User: The target is a MurNAc-LAA domain-containing protein from Fusobacteriaceae.

Target sequence: MKRVVIVPGHSYKDPGAVNESLGITEYEYCLNRTLELLKGDTWDDIDVVLKTRNRSYSELPGEIDSLSPDYILELHLNAANKKAQGSEVLYCRASSRGKRMAEIIQKNLVQRLNLADRGAKSKERKEAGGHILWGTKAPCVIVESFFLDSTRELHRQEVYEALRTSIREIVDKGV

Starting minibinder: MTISPRSTPAQWDRMIRALEAIVAALEESGEDFDDTLTIRVGNIQITSHFDGDQLAAARRMLDALRRLR

Backbone model:
């Protein structure tokens, strides 16, 4: 049984990016994709665990490690100048396993969403996202499925299918 | 490979009922508690630490589970 821990980015109180026109926050979007993975098609060999960020982001990597994950996905949506678009997946610069995860996920996101391919990108410890990427024992990625502030649609089914397909592939390949 | 359903409707309903009980307890106590909560039904697990807005956060999680029912 492989354990995949999925963390919706941000929190209920601090929801991240907002798209007021479409009436959704980054946290709510990412939480719903995670719950769909918990409820949807199951894998006999994969245990999917939802882990929310609690009161302290500084404690989050240790809390994740206590769940003994084999793989870690933190789900996010980008925001910038209301014009940038595309998908990207971030990984720890020192992690070859994190890189392989990111490449699988990015490929499936690009294929399903058909948005700009911003690539799988390495991060240093001090860069944005570095805390969880460098602070967790198991291979970890940050998934930036699309830019919430510039999007015309939410891509709900496409993101769900990209994540579902990617998790299957990561486990099958023994990443 | 054949992938079996992750949850049955009954298992999802049990998850909802577990969270409903937690919400009721938070409403009765009137006090925040500072603990990590784990709800596990079969192979479905939610692990969350409810912070200073514990009741509001728990209610929003419950709403999300109900919408997916």
């Amino acid at each position: 049984m492989k354990r995949v821990v999925i963390v919706p980015g941000h929190s209920y109180k601090d929801p991240g990016a907002v798209n007021e026109s479409l009436g959704i926050t980054e946290y709510e979007y990412c939480l719903n994709r995670t719950l769909e993975l918990l409820k949807g098609d199951t894998w006999d060999d994969i245990d999917v665990v939802l882990k929310t960020r609690n009161r302290s982001y500084s404690e989050l990597p240790g809390e994740i490690d206590s769940l003994s994950p084999d793989y870690i996905l933190e789900l996010h949506l980008n925001a910038a100048n209301k014009k940038a678009q595309g998908s990207e997946v971030l990984y720890c610069r020192a992690s070859s396993r994190g890189k392989r995860m990111a490449e699988i996920i990015q490929k499936n996101l690009v294929q399903r969403l058909n948005l700009a391919d911003r690539g799988a990108k390495s991060k240093e410890r001090k860069e944005a996202g570095g805390h969880i990427l460098w602070g967790t024992k198991a291979p970890c990625v940050i998934v930036e499925s699309f830019f919430l502030d510039s999007t015309r649609e939410l891509h709900r089914q496409e993101v769900y299918e990209a994540l579902r397909t990617s998790i299957r592939e990561i486990v099958d390949k023994g990443v | 490979m054949t992938i079996s359903p992750r949850s049955t409707p009954a298992q999802w309903d049990r998850m909802i009922r577990a969270l409903e009980a937690i919400v009721a307890a938070l409403e009765e106590s009137g006090e925040d508690f500072d603990d990590t909560l784990t709800i596990r039904v079969g192979n479905i697990q939610i692990t969350s630490h409810f912070d200073g807005d514990q009741l509001a956060a728990a209610r929003r999680m419950l709403d999300a589970l109900r919408r997916l029912r």

Expert: All structures and outcomes here are computed predictions, untested by experiment.

User: What does asparagine in place of the binder's Leu68 do?

Expert: Leu68, in the second helix, rests against the target's Leu35 and Glu36. The mutation is predicted to be tolerated, and the starting design remains the template, the best design so far. Asparagine still touches Leu35 and hydrogen bonds to the target's Asn32 and, through its backbone, Lys39, perhaps offsetting the lost packing.

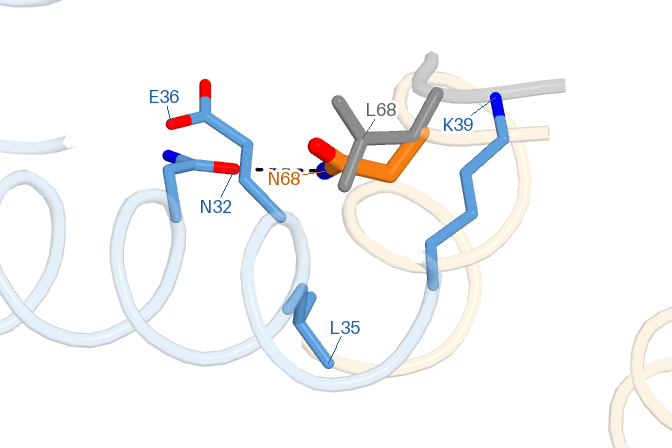
Asparagine (orange) in place of Leu68 (gray), with the target's Asn32, Leu35, Glu36 and Lys39 in blue. Throughout, dashed lines are the polar contacts of just the one model drawn; the description keeps to bonds found in a majority of the models.

User: And tryptophan in place of Met61?

Expert: Met61, in the same helix, touches the target's Leu31. This variant is a poorer predicted binder and cannot be placed on the target with confidence. The rigid indole may not fit where a flexible methionine does.

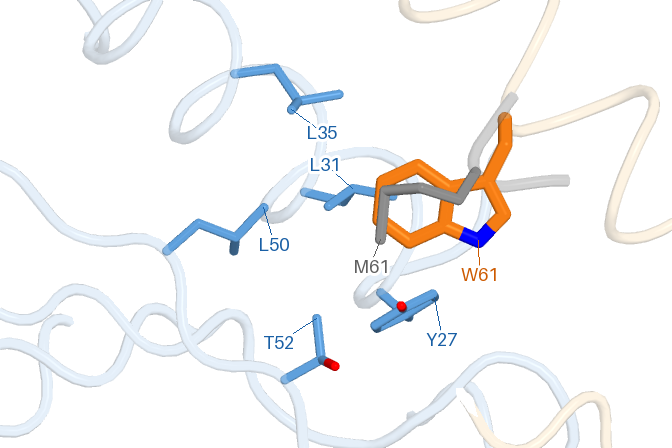
Tryptophan in place of Met61, with the target's Tyr27, Leu31, Leu35 and Leu50.

User: What about isoleucine in place of Arg6?

Expert: This loop arginine touches the target's Leu38 and Thr42, hydrogen bonds to its backbone at Ile46 and Val48, and forms a salt bridge with its Asp47. Predicted binding is about the same, so the template stays. Isoleucine meets only the target's Thr42 and Trp43, suggesting that arginine's polar network is dispensable.

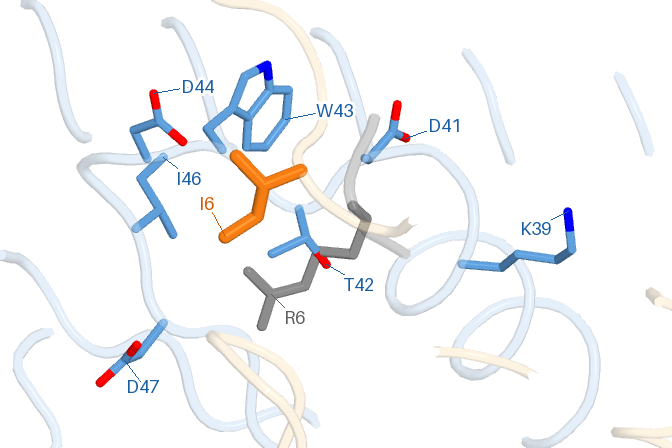
Isoleucine in place of Arg6, with the target's Thr42, Trp43, Ile46 and Asp47.

User: How does aspartate in place of Trp12 fare?

Expert: Trp12, in the first helix, lies against the target's Leu38 and Lys39. The result is a predicted loss, with no reliable arrangement of the complex. A small, charged side chain probably cannot cover the leucine and the lysine's hydrocarbon stem as a broad ring does.

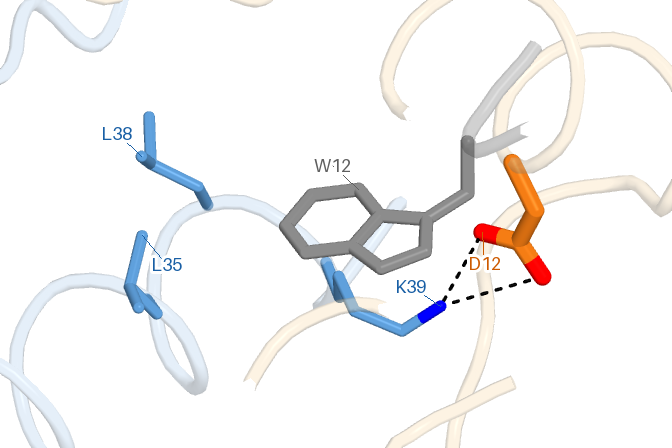
Aspartate in place of Trp12, with the target's Leu35, Leu38 and Lys39.

User: And asparagine in place of Trp12?

Expert: This removes the same ring from the target's Leu38 and Lys39. It too is predicted to bind worse, and its placement is uncertain. Since asparagine is neutral, lost nonpolar bulk is a likelier explanation for both rounds than charge.

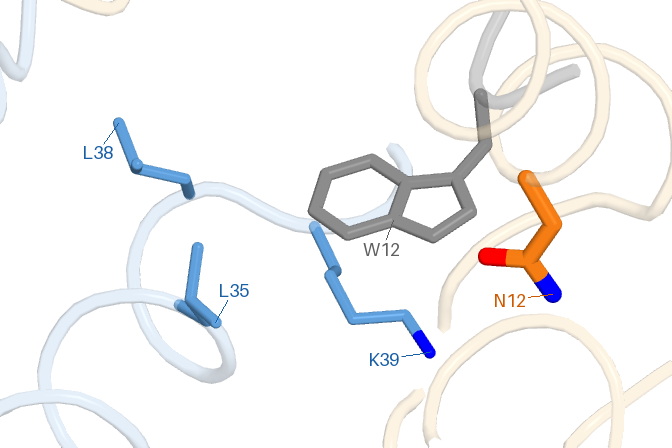
Asparagine in place of Trp12, with the target's Leu35, Leu38 and Lys39.

User: What happens with lysine in place of Arg6?

Expert: The template still has arginine reaching the target's Asp47 and the neighboring backbone. Lysine is predicted to be tolerated but is not carried forward. Although it keeps the charge, it only grazes the target's Thr42, again implying that the salt bridge adds little.

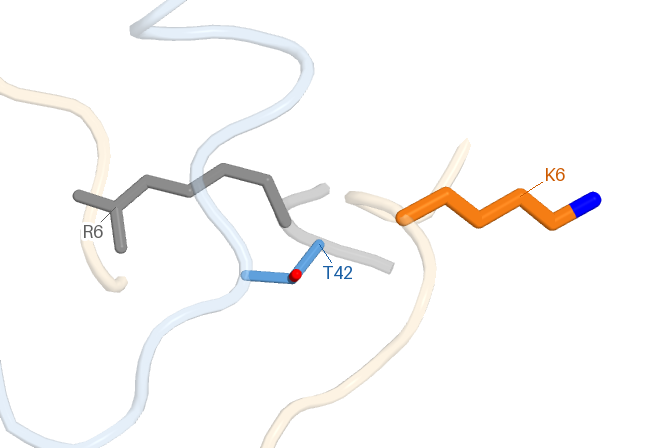
Lysine in place of Arg6 near the target's Thr42, with the old binder overlaid on the new pose.

User: What about glutamate in place of Thr47?

Expert: Thr47, in the second strand, makes backbone hydrogen bonds with the target's Leu50 and Thr52 and touches its Lys51. This round brings a large predicted gain, and the variant becomes the template. Glutamate keeps those contacts and reaches the target's Leu67, while the binder's Met61 leaves the target's Leu31. The added reach probably helps, as may a negative charge near Lys51, though no salt bridge appears.

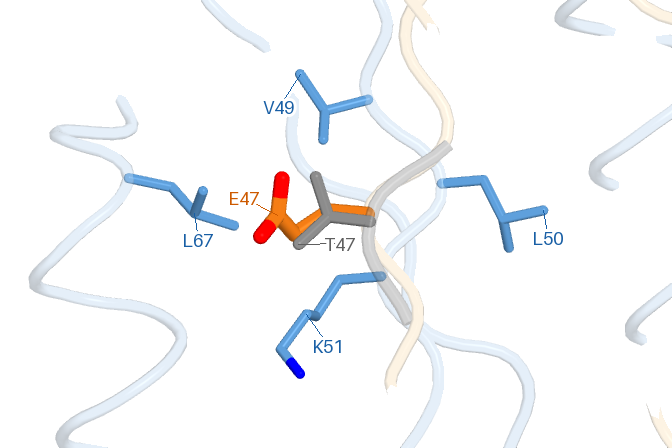
Glutamate in place of Thr47, with the target's Val49, Leu50, Lys51 and Leu67.

User: And serine in place of Thr8?

Expert: Thr8, at the start of the first helix, has no steady contact with the target. The mutation is predicted to be advantageous and joins Glu47 in the template. Serine has no steady contact either, but the binder's Ile3 now meets the target's Tyr160, and its Asn43 the target's Asp47. The effect may be indirect, as local contacts do not explain it.

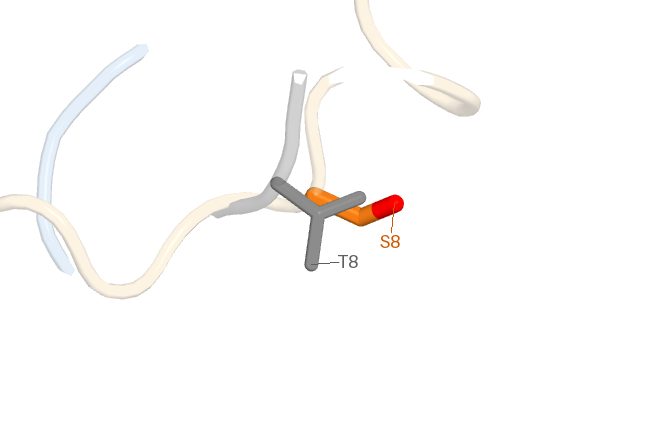
Serine in place of Thr8, with no target residue near enough to show.

User: What does glutamate in place of Ala56 do?

Expert: Ala56, in the second helix, sits against the target's Tyr12. There is no clear predicted gain or loss, and the template stands. Glutamate also touches Tyr12, so there seems to be room for it. The binder's Met1 loses its contacts with the target's Glu36, Arg156 and Gln157 at no apparent cost.

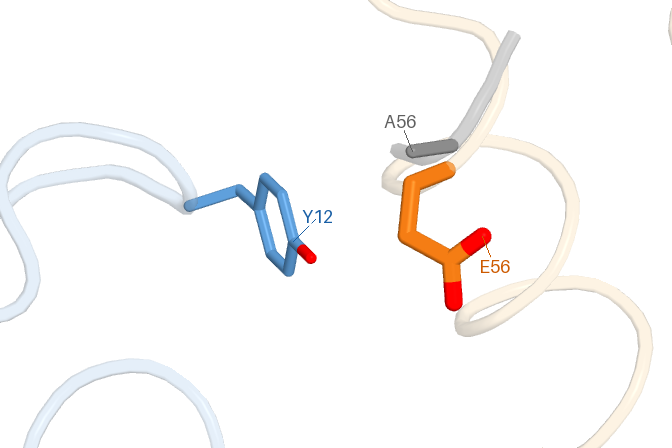
Glutamate in place of Ala56, with the target's Tyr12.

User: How about valine in place of the binder's Ile46?

Expert: This second-strand isoleucine presses against the target's Leu50. With valine, the design is predicted to bind far worse. The Leu50 contact survives, the binder's Asp51 gains a salt bridge with the target's Arg53, and Met1 loses the same contacts as before. Those changes hardly explain so large an effect, but being one carbon smaller may leave valine loosely packed.

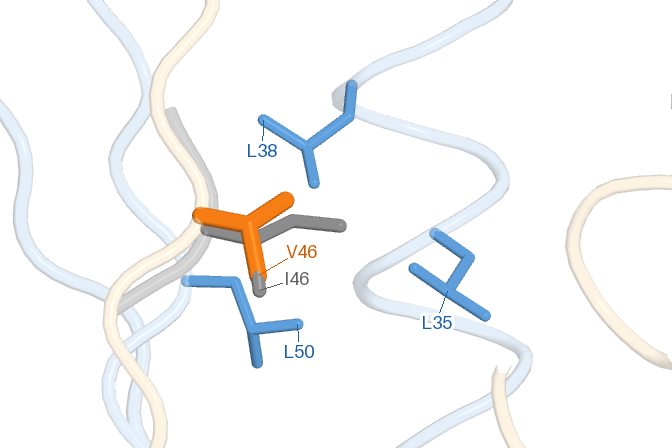
Valine in place of Ile46, with the target's Leu35, Leu38 and Leu50.

User: What does lysine in place of Arg6 do on the current template?

Expert: Here Arg6 touches the target's Asp41 and forms a salt bridge with its Asp44. Predicted binding hardly changes, so arginine stays. Lysine lies along the target's Gly40, Asp41 and Thr42, making backbone hydrogen bonds with Lys39 and Gly40. This binder loop seems able to settle in several comparable ways.

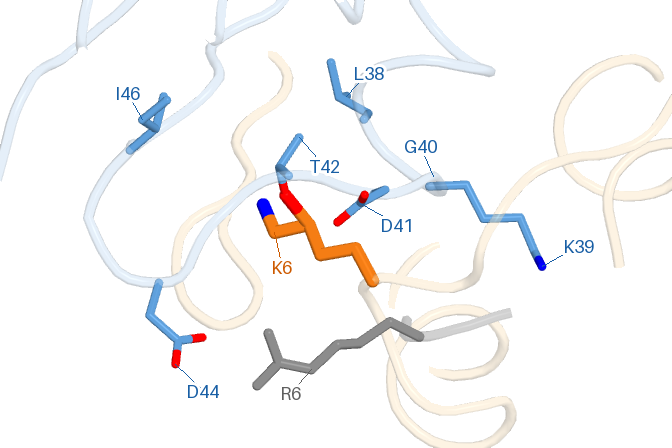
Lysine in place of Arg6, with the target's Lys39, Gly40, Asp41, Thr42 and Asp44.

User: And isoleucine in place of Asp53?

Expert: Asp53 sits in a loop with no lasting target contact. The mutation is predicted to be damaging. Isoleucine only brushes the target's Lys13, and the binder's Met1 contacts drop away again, neither of which clearly accounts for it. An acid may suit the positive surroundings of the target's Lys13 and Arg55.

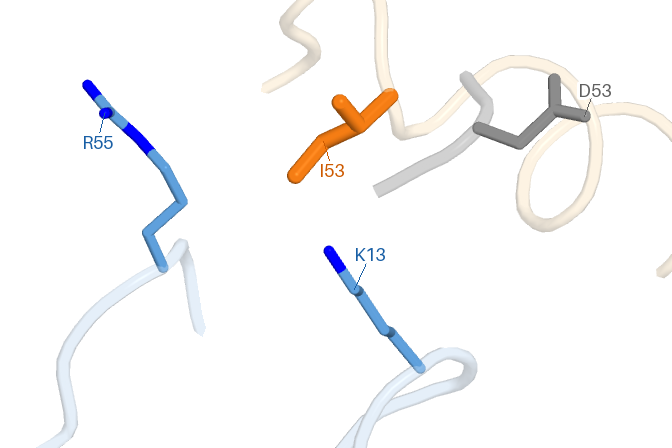
Isoleucine in place of Asp53, with the target's Lys13 and Arg55.

User: What about proline in place of His49?

Expert: His49, late in the second strand, touches the target's Asn54 and Arg55. Proline makes a better predicted binder and enters the template. It keeps the Arg55 contact, and its backbone hydrogen bonds to Asn54. The binder's Asp51 gains contacts with the target's Lys13 and Asn54, and Trp12 reaches the target's Leu35, although Met1 again loses its contacts. Proline's restricted backbone may hold the adjoining loop in a useful shape.

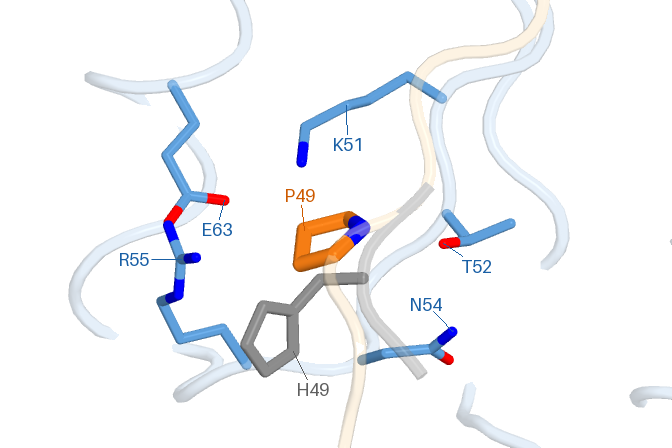
Proline in place of His49, with the target's Thr52, Asn54 and Arg55.

User: How does leucine in place of the binder's Asp35 fare?

Expert: This loop aspartate makes only glancing contact with the target's Arg55. The predicted loss is large. Leucine also just skims Arg55, while the binder's Ala56 and Met61 regain the target's Tyr12 and Leu31, respectively. The contacts leave the result unexplained, though aspartate may support the loop's shape or attract Arg55 from a distance.

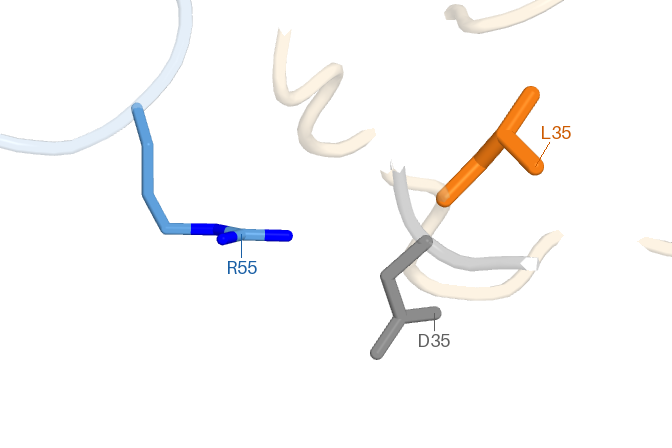
Leucine in place of Asp35, with the target's Arg55.

User: And histidine in place of Ser48?

Expert: Ser48, in the second strand, hydrogen bonds to the target's Thr52 and Asn54. Histidine is predicted to be tolerated, leaving the template unchanged. It keeps both bonds and adds packing against Asn54, but the binder's Pro49 loses its bond to that residue, so the changes may cancel.

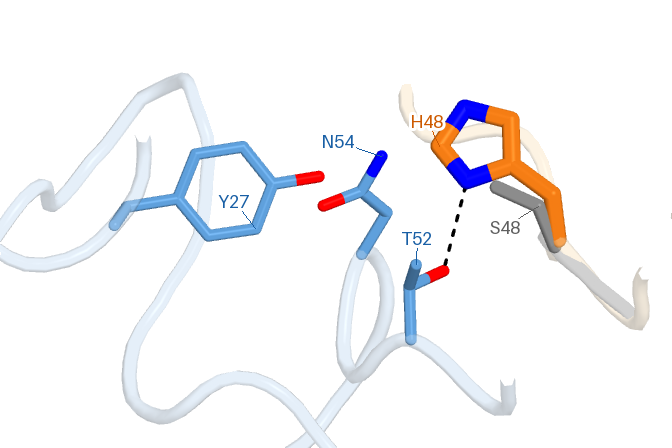
Histidine in place of Ser48, with the target's Tyr27, Thr52 and Asn54.

User: What happens with aspartate in place of Glu47?

Expert: Glu47 pairs with the target's backbone at Leu50 and Thr52 and touches its Lys51 and Leu67. The shorter acid is predicted to bind worse. It keeps both side-chain contacts and even forms a salt bridge with Lys51, but loses the backbone bond to Thr52. The binder's Ser48 shifts its bonding, and Pro49 loses its bond to the target's Asn54. Charge alone seems insufficient, and glutamate's length may let it reach without disturbing the strand.

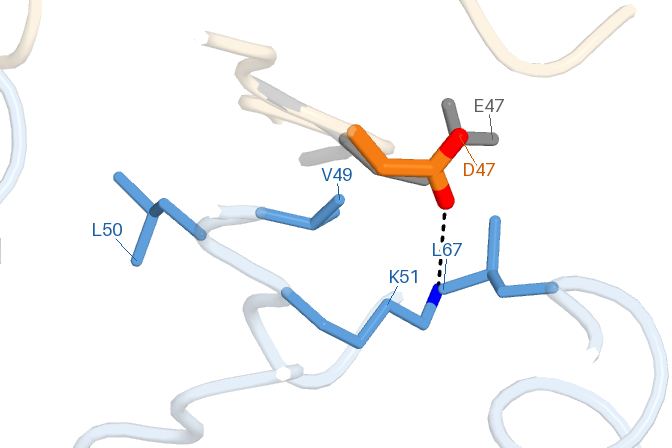
Aspartate in place of Glu47, with the target's Val49, Leu50, Lys51 and Leu67.

User: Which design is best overall?

Expert: It carries serine in place of Thr8, glutamate in place of Thr47 and proline in place of His49. It is a far better predicted binder than the start, with a confidently modelled interface.

Final sequence: MTISPRSSPAQWDRMIRALEAIVAALEESGEDFDDTLTIRVGNIQIESPFDGDQLAAARRMLDALRRLR

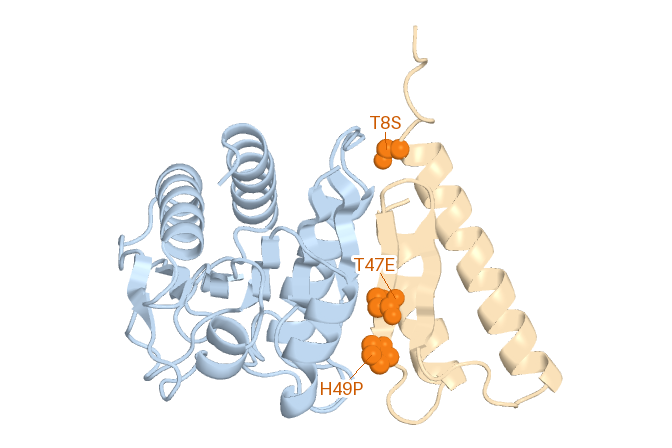
The final complex, with the target pale blue, the binder pale orange and the mutated side chains as orange spheres.

User: What does this target want from a binder?

Expert: The predictions favor a strand that pairs with the target's backbone at Val48, Leu50 and Thr52. Along that binder strand, they prefer isoleucine over valine at 46, glutamate over threonine or aspartate at 47, and proline over histidine at 49. Either serine or histidine supplies hydrogen bonds at 48.

They also favor nonpolar cover for the target's Leu35, Leu38 and Leu50, including a large ring at binder position 12 and flexible methionine at 61. Serine is preferred at 8, where in the final complex it hydrogen bonds to the backbone of the target's Lys39. Binder positions 6, 56 and 68 accept the replacements tried.

The predictions disfavor small polar residues at binder position 12, tryptophan at 61, and hydrophobic replacements for the loop aspartates at 35 and 53, even though those aspartates scarcely contact the target.